Engineer: The target is the rRNA 2'-O-methyltransferase fibrillarin from Methanosarcinales: MKMRGSKSKRSKFLSLIEKNPRVIRDMGEGAKILYLGAGAGTTLRFMLELIPHSHVYAVEIAPKPMRRLLSLFKGNERVIPILEDANHPERYSGIVEKVDMIYQDVAQPNQADIAIKNARYFLDRGLLIMMCKLKSIDFSAPHSKIVNEVRRELEEEFKIDEVIKLPYHKDHVCFVARRRYDEDSGA

The starting design is a 65-residue minibinder: MARSFSKSERLRRYRRQVRAFRRASRAFRKALRRYRRSAKGASKKRKKNIWDEYIEDAREALRGV

Modelled complex:
Amino acid sequence: MKMRGSKSKRSKFLSLIEKNPRVIRDMGEGAKILYLGAGAGTTLRFMLELIPHSHVYAVEIAPKPMRRLLSLFKGNERVIPILEDANHPERYSGIVEKVDMIYQDVAQPNQADIAIKNARYFLDRGLLIMMCKLKSIDFSAPHSKIVNEVRRELEEEFKIDEVIKLPYHKDHVCFVARRRYDEDSGA
Amino acid sequence: MARSFSKSERLRRYRRQVRAFRRASRAFRKALRRYRRSAKGASKKRKKNIWDEYIEDAREALRGV
């Protein structure tokens, strides 16, 4: 790889890791990941390189990107492609198991609701990485107002660790959060 | 130089695309349900074979879109 910044311009995940590699510090080898809005799989390929032997449930609603994703990961059983709407986790609840991380990159106004619904099914404890294009929520509002609204919504189910402005990705922030689960430590 | 499509021609094209997408989505979902049933309780070797079958079914489901 010759141009790290060039790949970061093509991948919000790489931009995040370039700026703050500590976000995935605790992701062990073989981590289970639910990827919402997987697209054609460009970012997923980099994710597999950075989190070795991870198992990824790749949810994508659009057929054309899904065709590309299927081709890209042919022969890699660690990737399970799922052609579904992330608004409806019940439709894939029988296949997706409990995961260590949800990575979400959906351009929808109800992004926080999508993250919450999926976390209730699949994320008992673990990391949420939510890529948020602020203008997809409200084109005219100040960024700080949009961020505060998303934060309030996510805080129903998550503790927000960081909100990170992404280099190379205009009007994007990344929410790094953990599922609220105060009673799990003592079995 | 491409000719523009009339409003009714654009609507007809859109409707065809929607129908093709719905057929592909149903076929993909059927393949996913089959994978889910078959992979439950299967050995690691068996799960890989079931996954390969699922990928081929998924590719076939999307061939028309």

Where does it sit?

Analyst: Its two helices cover the target's strand from V79 to L83, the helix bearing P63, M66, R67 and L70, the loop from K74 to E77, and a patch around E84 and I95. All structures and changes in binding here are computed, not measured. Each variant is built on the current lead and replaces it only by ranking higher.

Engineer: What does V18A+W51F do?

Analyst: Binder V18, in helix 1, has no lasting target contact. W51, in helix 2, lies against target G75, N76 and E77 and hydrogen-bonds to the V79 backbone. The variant ranks higher and becomes the current lead. F51 gives up that bond but adds packing against target V79 and I80, while binder S25 gains hydrogen bonds to target L83 and E84. The smaller ring may seat better, though neither edit is tested alone.

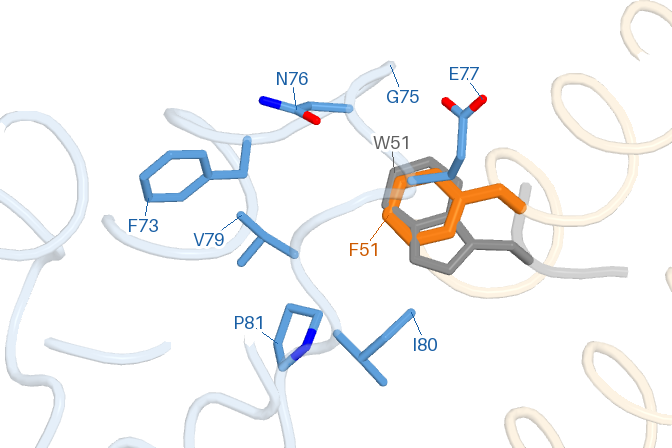
W51F beside target G75, N76, E77, V79 and I80, with the old side chain gray, the new one orange and target residues blue. The close-ups each come from a single predicted structure, whose polar contacts are dashed; the discussion ignores those that don't recur across predictions.

Engineer: And A24I+K48H?

Analyst: Binder A24 grazes target L83, and K48 rests against target E77. The modelled interaction gets much weaker. H48 hydrogen-bonds to E77 and I24 still only grazes L83, but binder S25 loses its hydrogen bonds. Added bulk next door may displace it.

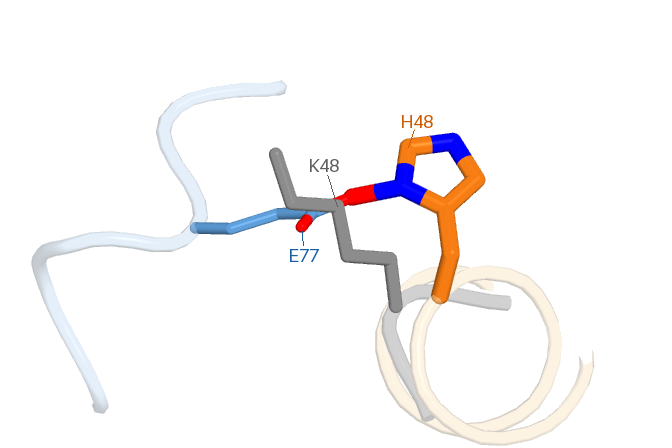
K48H near target E77, with the old binder overlaid on the new pose.

Engineer: What about A58S+L62A, in helix 2?

Analyst: Binder A58 touches target L70. L62 nestles among target P63, M66, R67 and L83, its backbone hydrogen-bonded to R67. This variant is far less likely to bind, by the model, and has no reliable placement. Both edits reduce nonpolar character, but the pair cannot show which matters more.

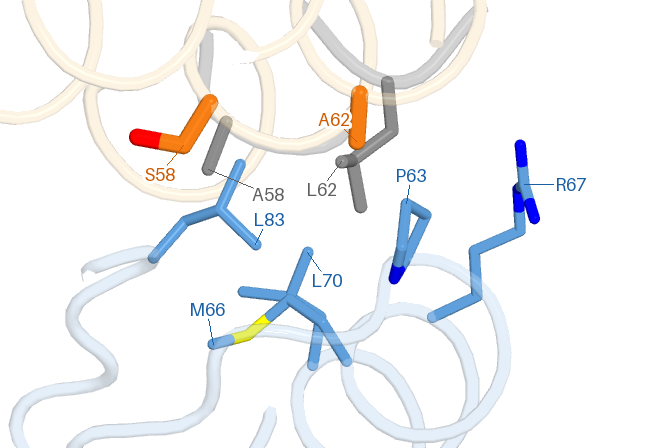
A58S+L62A overlaid on the earlier pose, near target P63, M66, R67, L70 and L83.

Engineer: How does R36A+L62M fare?

Analyst: Binder R36, in helix 1, lies against target I95 and hydrogen-bonds to its backbone, while L62 occupies the hollow by target M66. The predicted effect is strongly negative. A36 only brushes target G94 and I95, and M62 keeps the nonpolar neighbours but loses R67. Loosening two separate anchors probably explains it.

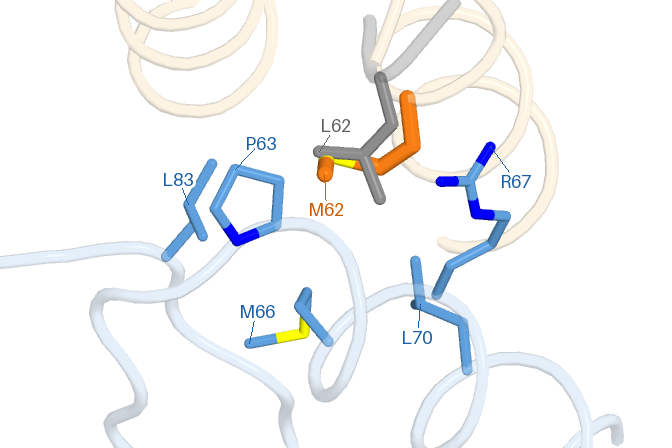
L62M among target P63, M66, R67, L70 and L83.

Engineer: What happens with R63D?

Analyst: Binder R63, near the end of helix 2, makes no steady contact with the target. The modelled interaction gets stronger, making this the current lead. D63 makes none either, although binder R36 gains a hydrogen bond to the target's G94 backbone. The contacts don't really explain the gain; reducing the binder's large positive charge might help.

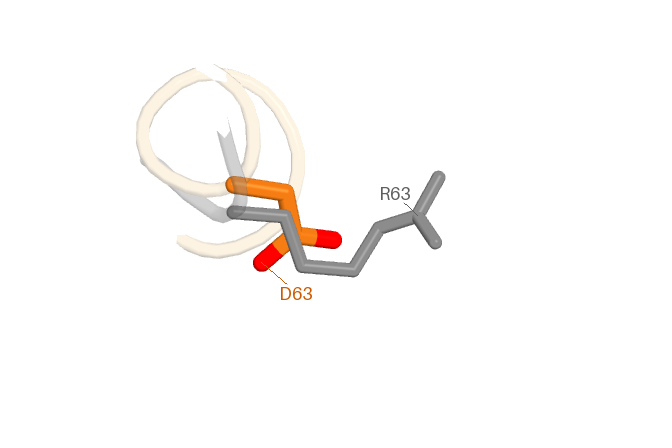
R63D, with no target residue close enough to draw.

Engineer: And S25L+A58M?

Analyst: Binder S25 hydrogen-bonds to target E84 and the L83 backbone, and A58 meets target L70. The variant ranks far lower, with no trustworthy pose. Leucine's side chain cannot make serine's bonds, and both replacements may be too large for their spaces.

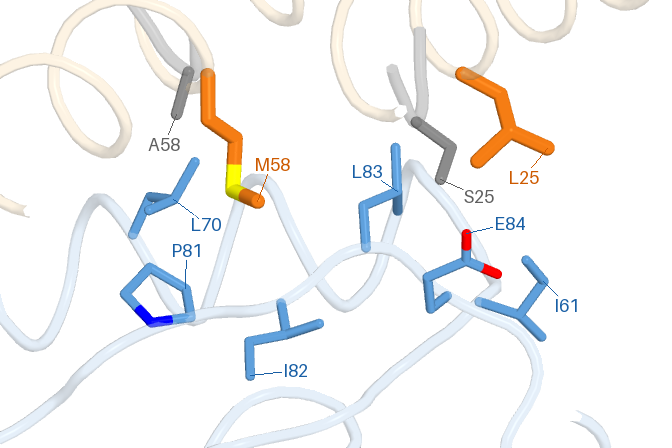
S25L+A58M near target I61, L70, P81, I82, L83 and E84.

Engineer: What does L62A do by itself?

Analyst: It shortens the binder leucine that contacts target P63, M66, R67 and L83. The predicted effect is negative. A62 retains the backbone hydrogen bond to R67 but none of the packing, so the leucine's nonpolar bulk appears to matter. The drop is milder than with A58S+L62A, though the lead differs too.

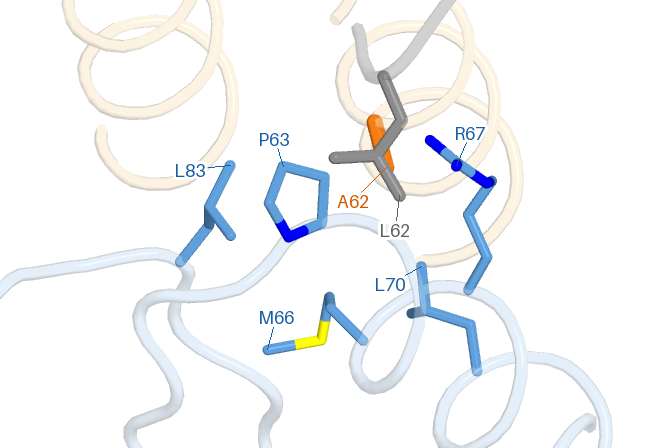
L62A facing target P63, M66, R67, L70 and L83.

Engineer: How about S25E+F28Y, in helix 1?

Analyst: Binder S25 bonds to target L83 and E84, and F28 presses against target M66, L70, P81, I82 and L83. By the model, the variant is much less likely to bind. Y28 hydrogen-bonds to the P81 backbone and keeps only L83 as a packing partner. E25 scarcely reaches L83, and binder F21 loses target I61 and L83. Replacing serine's bonds with an acid near target E84 is a plausible cause.

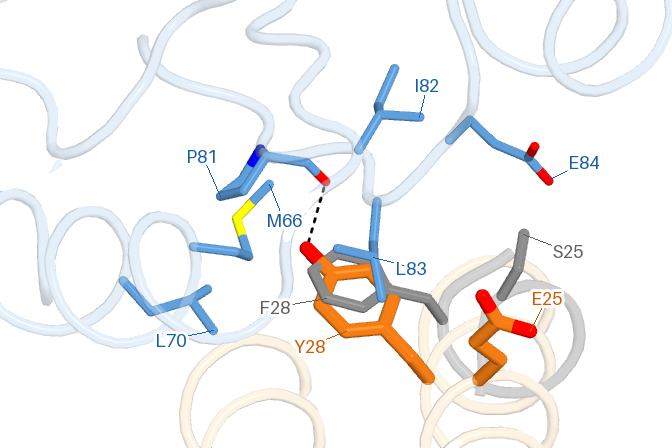
S25E+F28Y beside target M66, L70, P81, I82, L83 and E84.

Engineer: And R36W+Y54T?

Analyst: Binder R36 hydrogen-bonds to the backbone of target G94 and I95, and Y54, in helix 2, to that of target P81. The modelled interaction weakens sharply. W36 still bonds to and touches I95, but T54 has no stable contact, and neighbouring binder residues lose target L70, G75 and V79. Threonine is probably too short to reach the strand, though tryptophan may contribute.

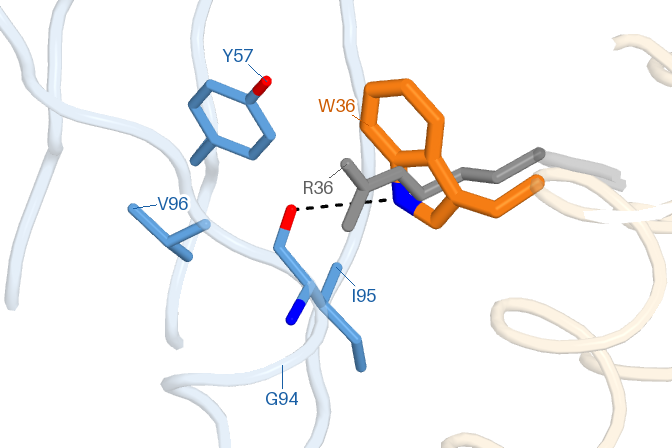
R36W near target Y57, G94, I95 and V96.

Engineer: What comes of A24F+L62D?

Analyst: Binder A24 skims target L83, and L62 sits against it and target P63, M66 and R67. The variant ranks much lower and cannot be placed with confidence. Burying aspartate among nonpolar groups is usually costly, and phenylalanine may crowd helix 1.

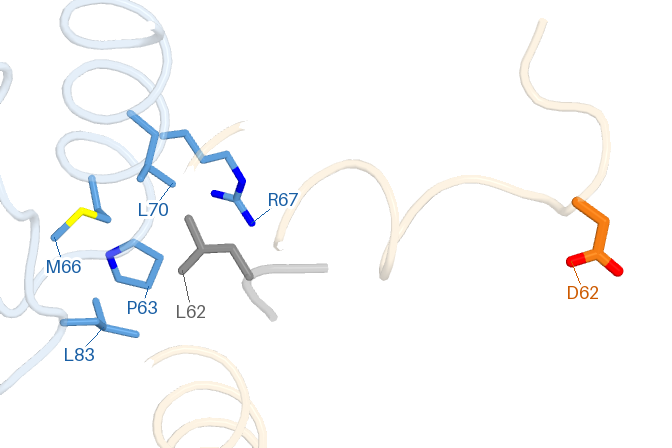
L62D overlaid on the earlier pose, among target P63, M66, R67, L70 and L83.

Engineer: And A24E+L62V?

Analyst: Again, binder A24 is at the edge of target L83 and L62 is in the hollow beside it. The predicted effect is heavily negative, and no dependable pose emerges. Valine is shorter and less suited to helices than leucine, while glutamate puts charge near a nonpolar residue. Either could be responsible.

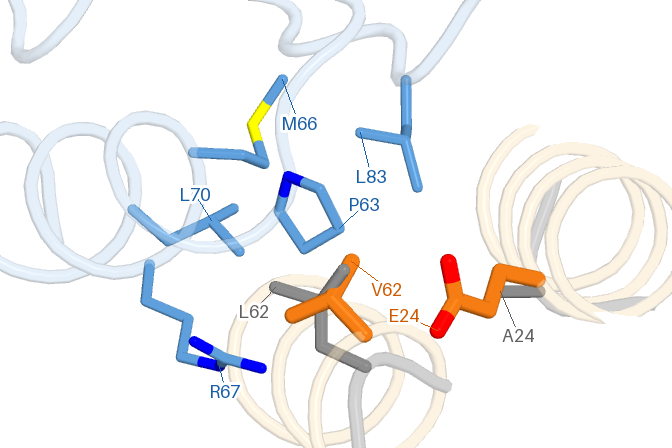
A24E+L62V near target P63, M66, R67, L70 and L83.

Engineer: What does F28N+A58S give?

Analyst: Binder F28 contacts target M66, L70 and P81 through L83, and A58 touches L70. The variant is more likely to bind, by the model, and becomes the current lead. N28 hydrogen-bonds to the backbone of P81 and L83 and still touches L83. S58 keeps L70, and binder Y54 gains packing against P81. An amide can both donate and accept hydrogen bonds, which probably suits this exposed strand edge. The edits share the credit, but S58 is evidently tolerated here, with L62 present.

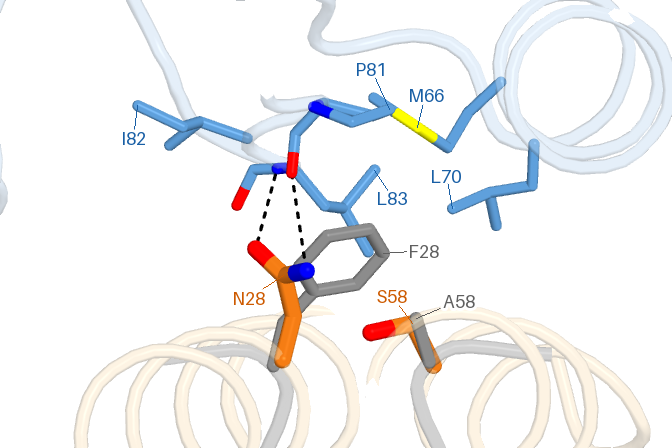
F28N+A58S beside target M66, L70, P81, I82 and L83.

Engineer: How about R29K+K47R?

Analyst: Binder R29, in helix 1, forms a salt bridge with target E84 and touches I95. K47, in helix 2, only just reaches target E77. This ranks higher and takes over as the current lead. K29 keeps those interactions, adds packing against E84 and hydrogen-bonds to the target's R91 backbone. R47 forms a salt bridge with E77, binder Y35 also engages E77, and binder E56 pairs with target K74. Both edits conserve charge, so the gain likely comes from reach and geometry.

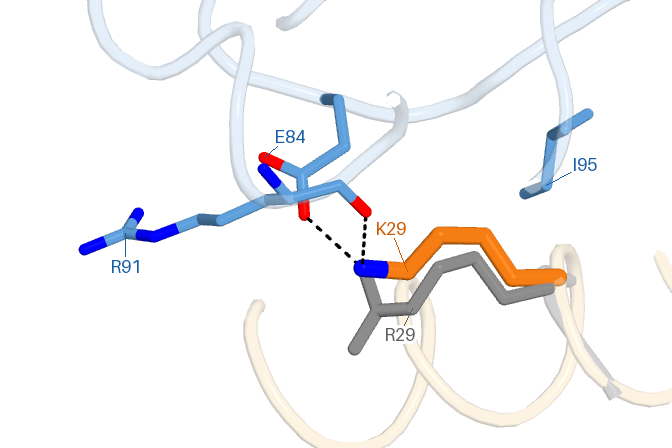
R29K near target E84, R91 and I95.

Engineer: And K29E+L62W?

Analyst: Binder K29 pairs with target E84 and contacts R91 and I95, while L62 lies by target P63 and M66. The modelled interaction gets far weaker, leaving the pose uncertain. Glutamate would be expected to repel E84, and tryptophan may overfill the hollow.

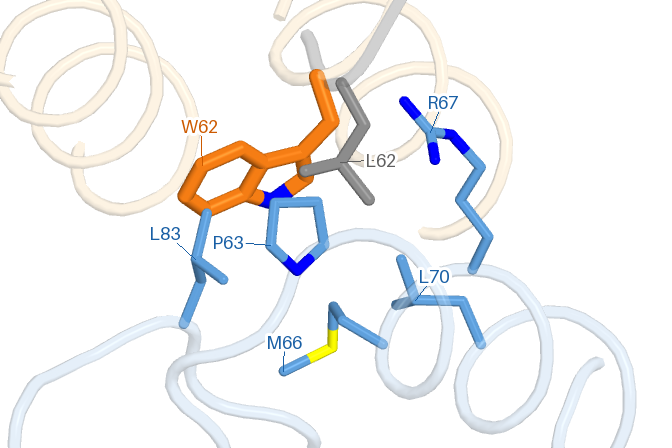
L62W overlaid on the earlier pose, among target P63, M66, R67, L70 and L83.

Engineer: What about D52Y+L62Y?

Analyst: Binder D52, in helix 2, touches target K74 and hydrogen-bonds to the G75 backbone. L62 has its usual neighbours around target M66. The predicted effect is very negative, with no convincing placement. Both sites may be too tight for a ring, and removing aspartate takes a complementary charge away from K74.

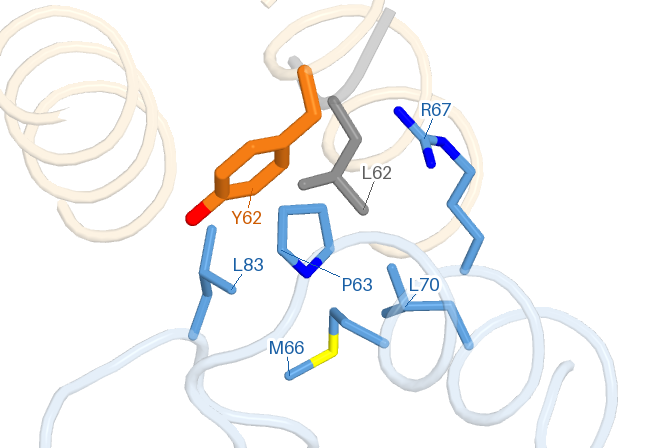
L62Y overlaid on the earlier pose, beside target P63, M66, R67, L70 and L83.

Engineer: How does F21G+D52P do?

Analyst: Binder F21, in helix 1, covers target I61, L83 and E84, and D52 meets target K74 and G75. The variant ranks far lower, without a credible pose. Glycine removes the ring's packing, and both glycine and proline tend to destabilize helices, so the fold itself may suffer.

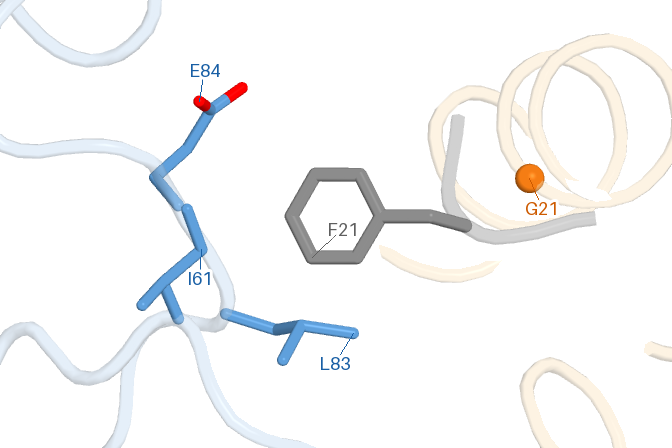
F21G overlaid on the earlier pose, facing target I61, L83 and E84.

Engineer: And Y35D?

Analyst: Binder Y35, in helix 1, leans on target E77 and hydrogen-bonds to it. The model makes this variant much less likely to bind and finds no reliable pose. Here one edit is responsible, probably because it replaces a ring and hydrogen-bond donor with a short acid facing another acid.

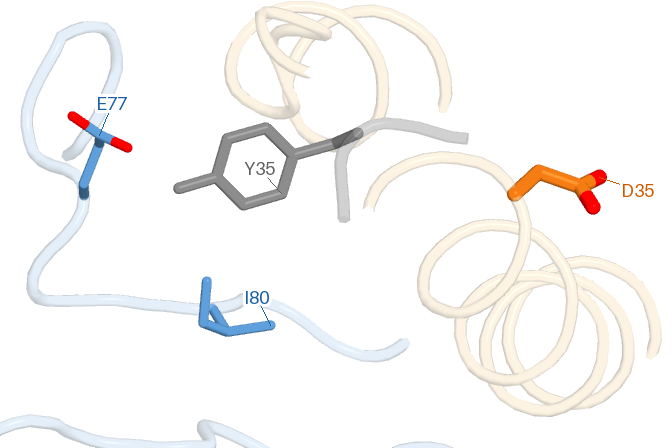
Y35D overlaid on the earlier pose, near target E77 and I80.

Engineer: Which design is best overall?

Analyst: The one carrying V18A+F28N+R29K+K47R+W51F+A58S+R63D. It ranks far above the start, and its predicted interface is confident. Its sequence is: MARSFSKSERLRRYRRQARAFRRASRANKKALRRYRRSAKGASKKRRKNIFDEYIEDSREALDGV

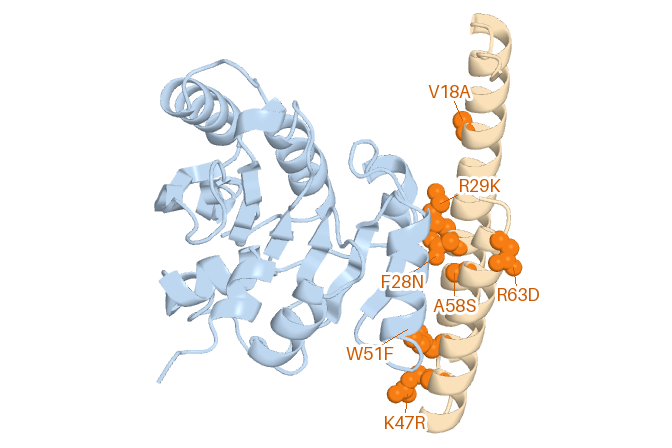
The final complex, with the target pale blue, the binder pale orange and side chains that differ from the start as orange spheres.

Engineer: So what does this target want from a binder?

Analyst: The predictions favor small polar side chains along the target's strand edge: binder S25 and N28 bond to its backbone, helped by the longer reach of Y54. Around them they favor nonpolar packing, with binder F21 over target I61 and L83, F51 against the loop from K74 to E77, and L62 in the hollow by P63 and M66. Every variant replacing L62 ranks lower, though only alanine is tested alone.

They also favor complementary polar partners: binder K29 for target E84, Y35 and R47 for target E77, D52 and E56 near target K74, and R36 reaching the target's I95 backbone. Aspartate is preferred to arginine at binder position 63, despite making no steady contact.

The predictions argue against acids facing target E77 or E84, bulky residues at binder positions 24, 25 and 58, and helix breakers at the interface. Most of that evidence comes from paired edits, so the firmest warnings are against Y35D and L62A.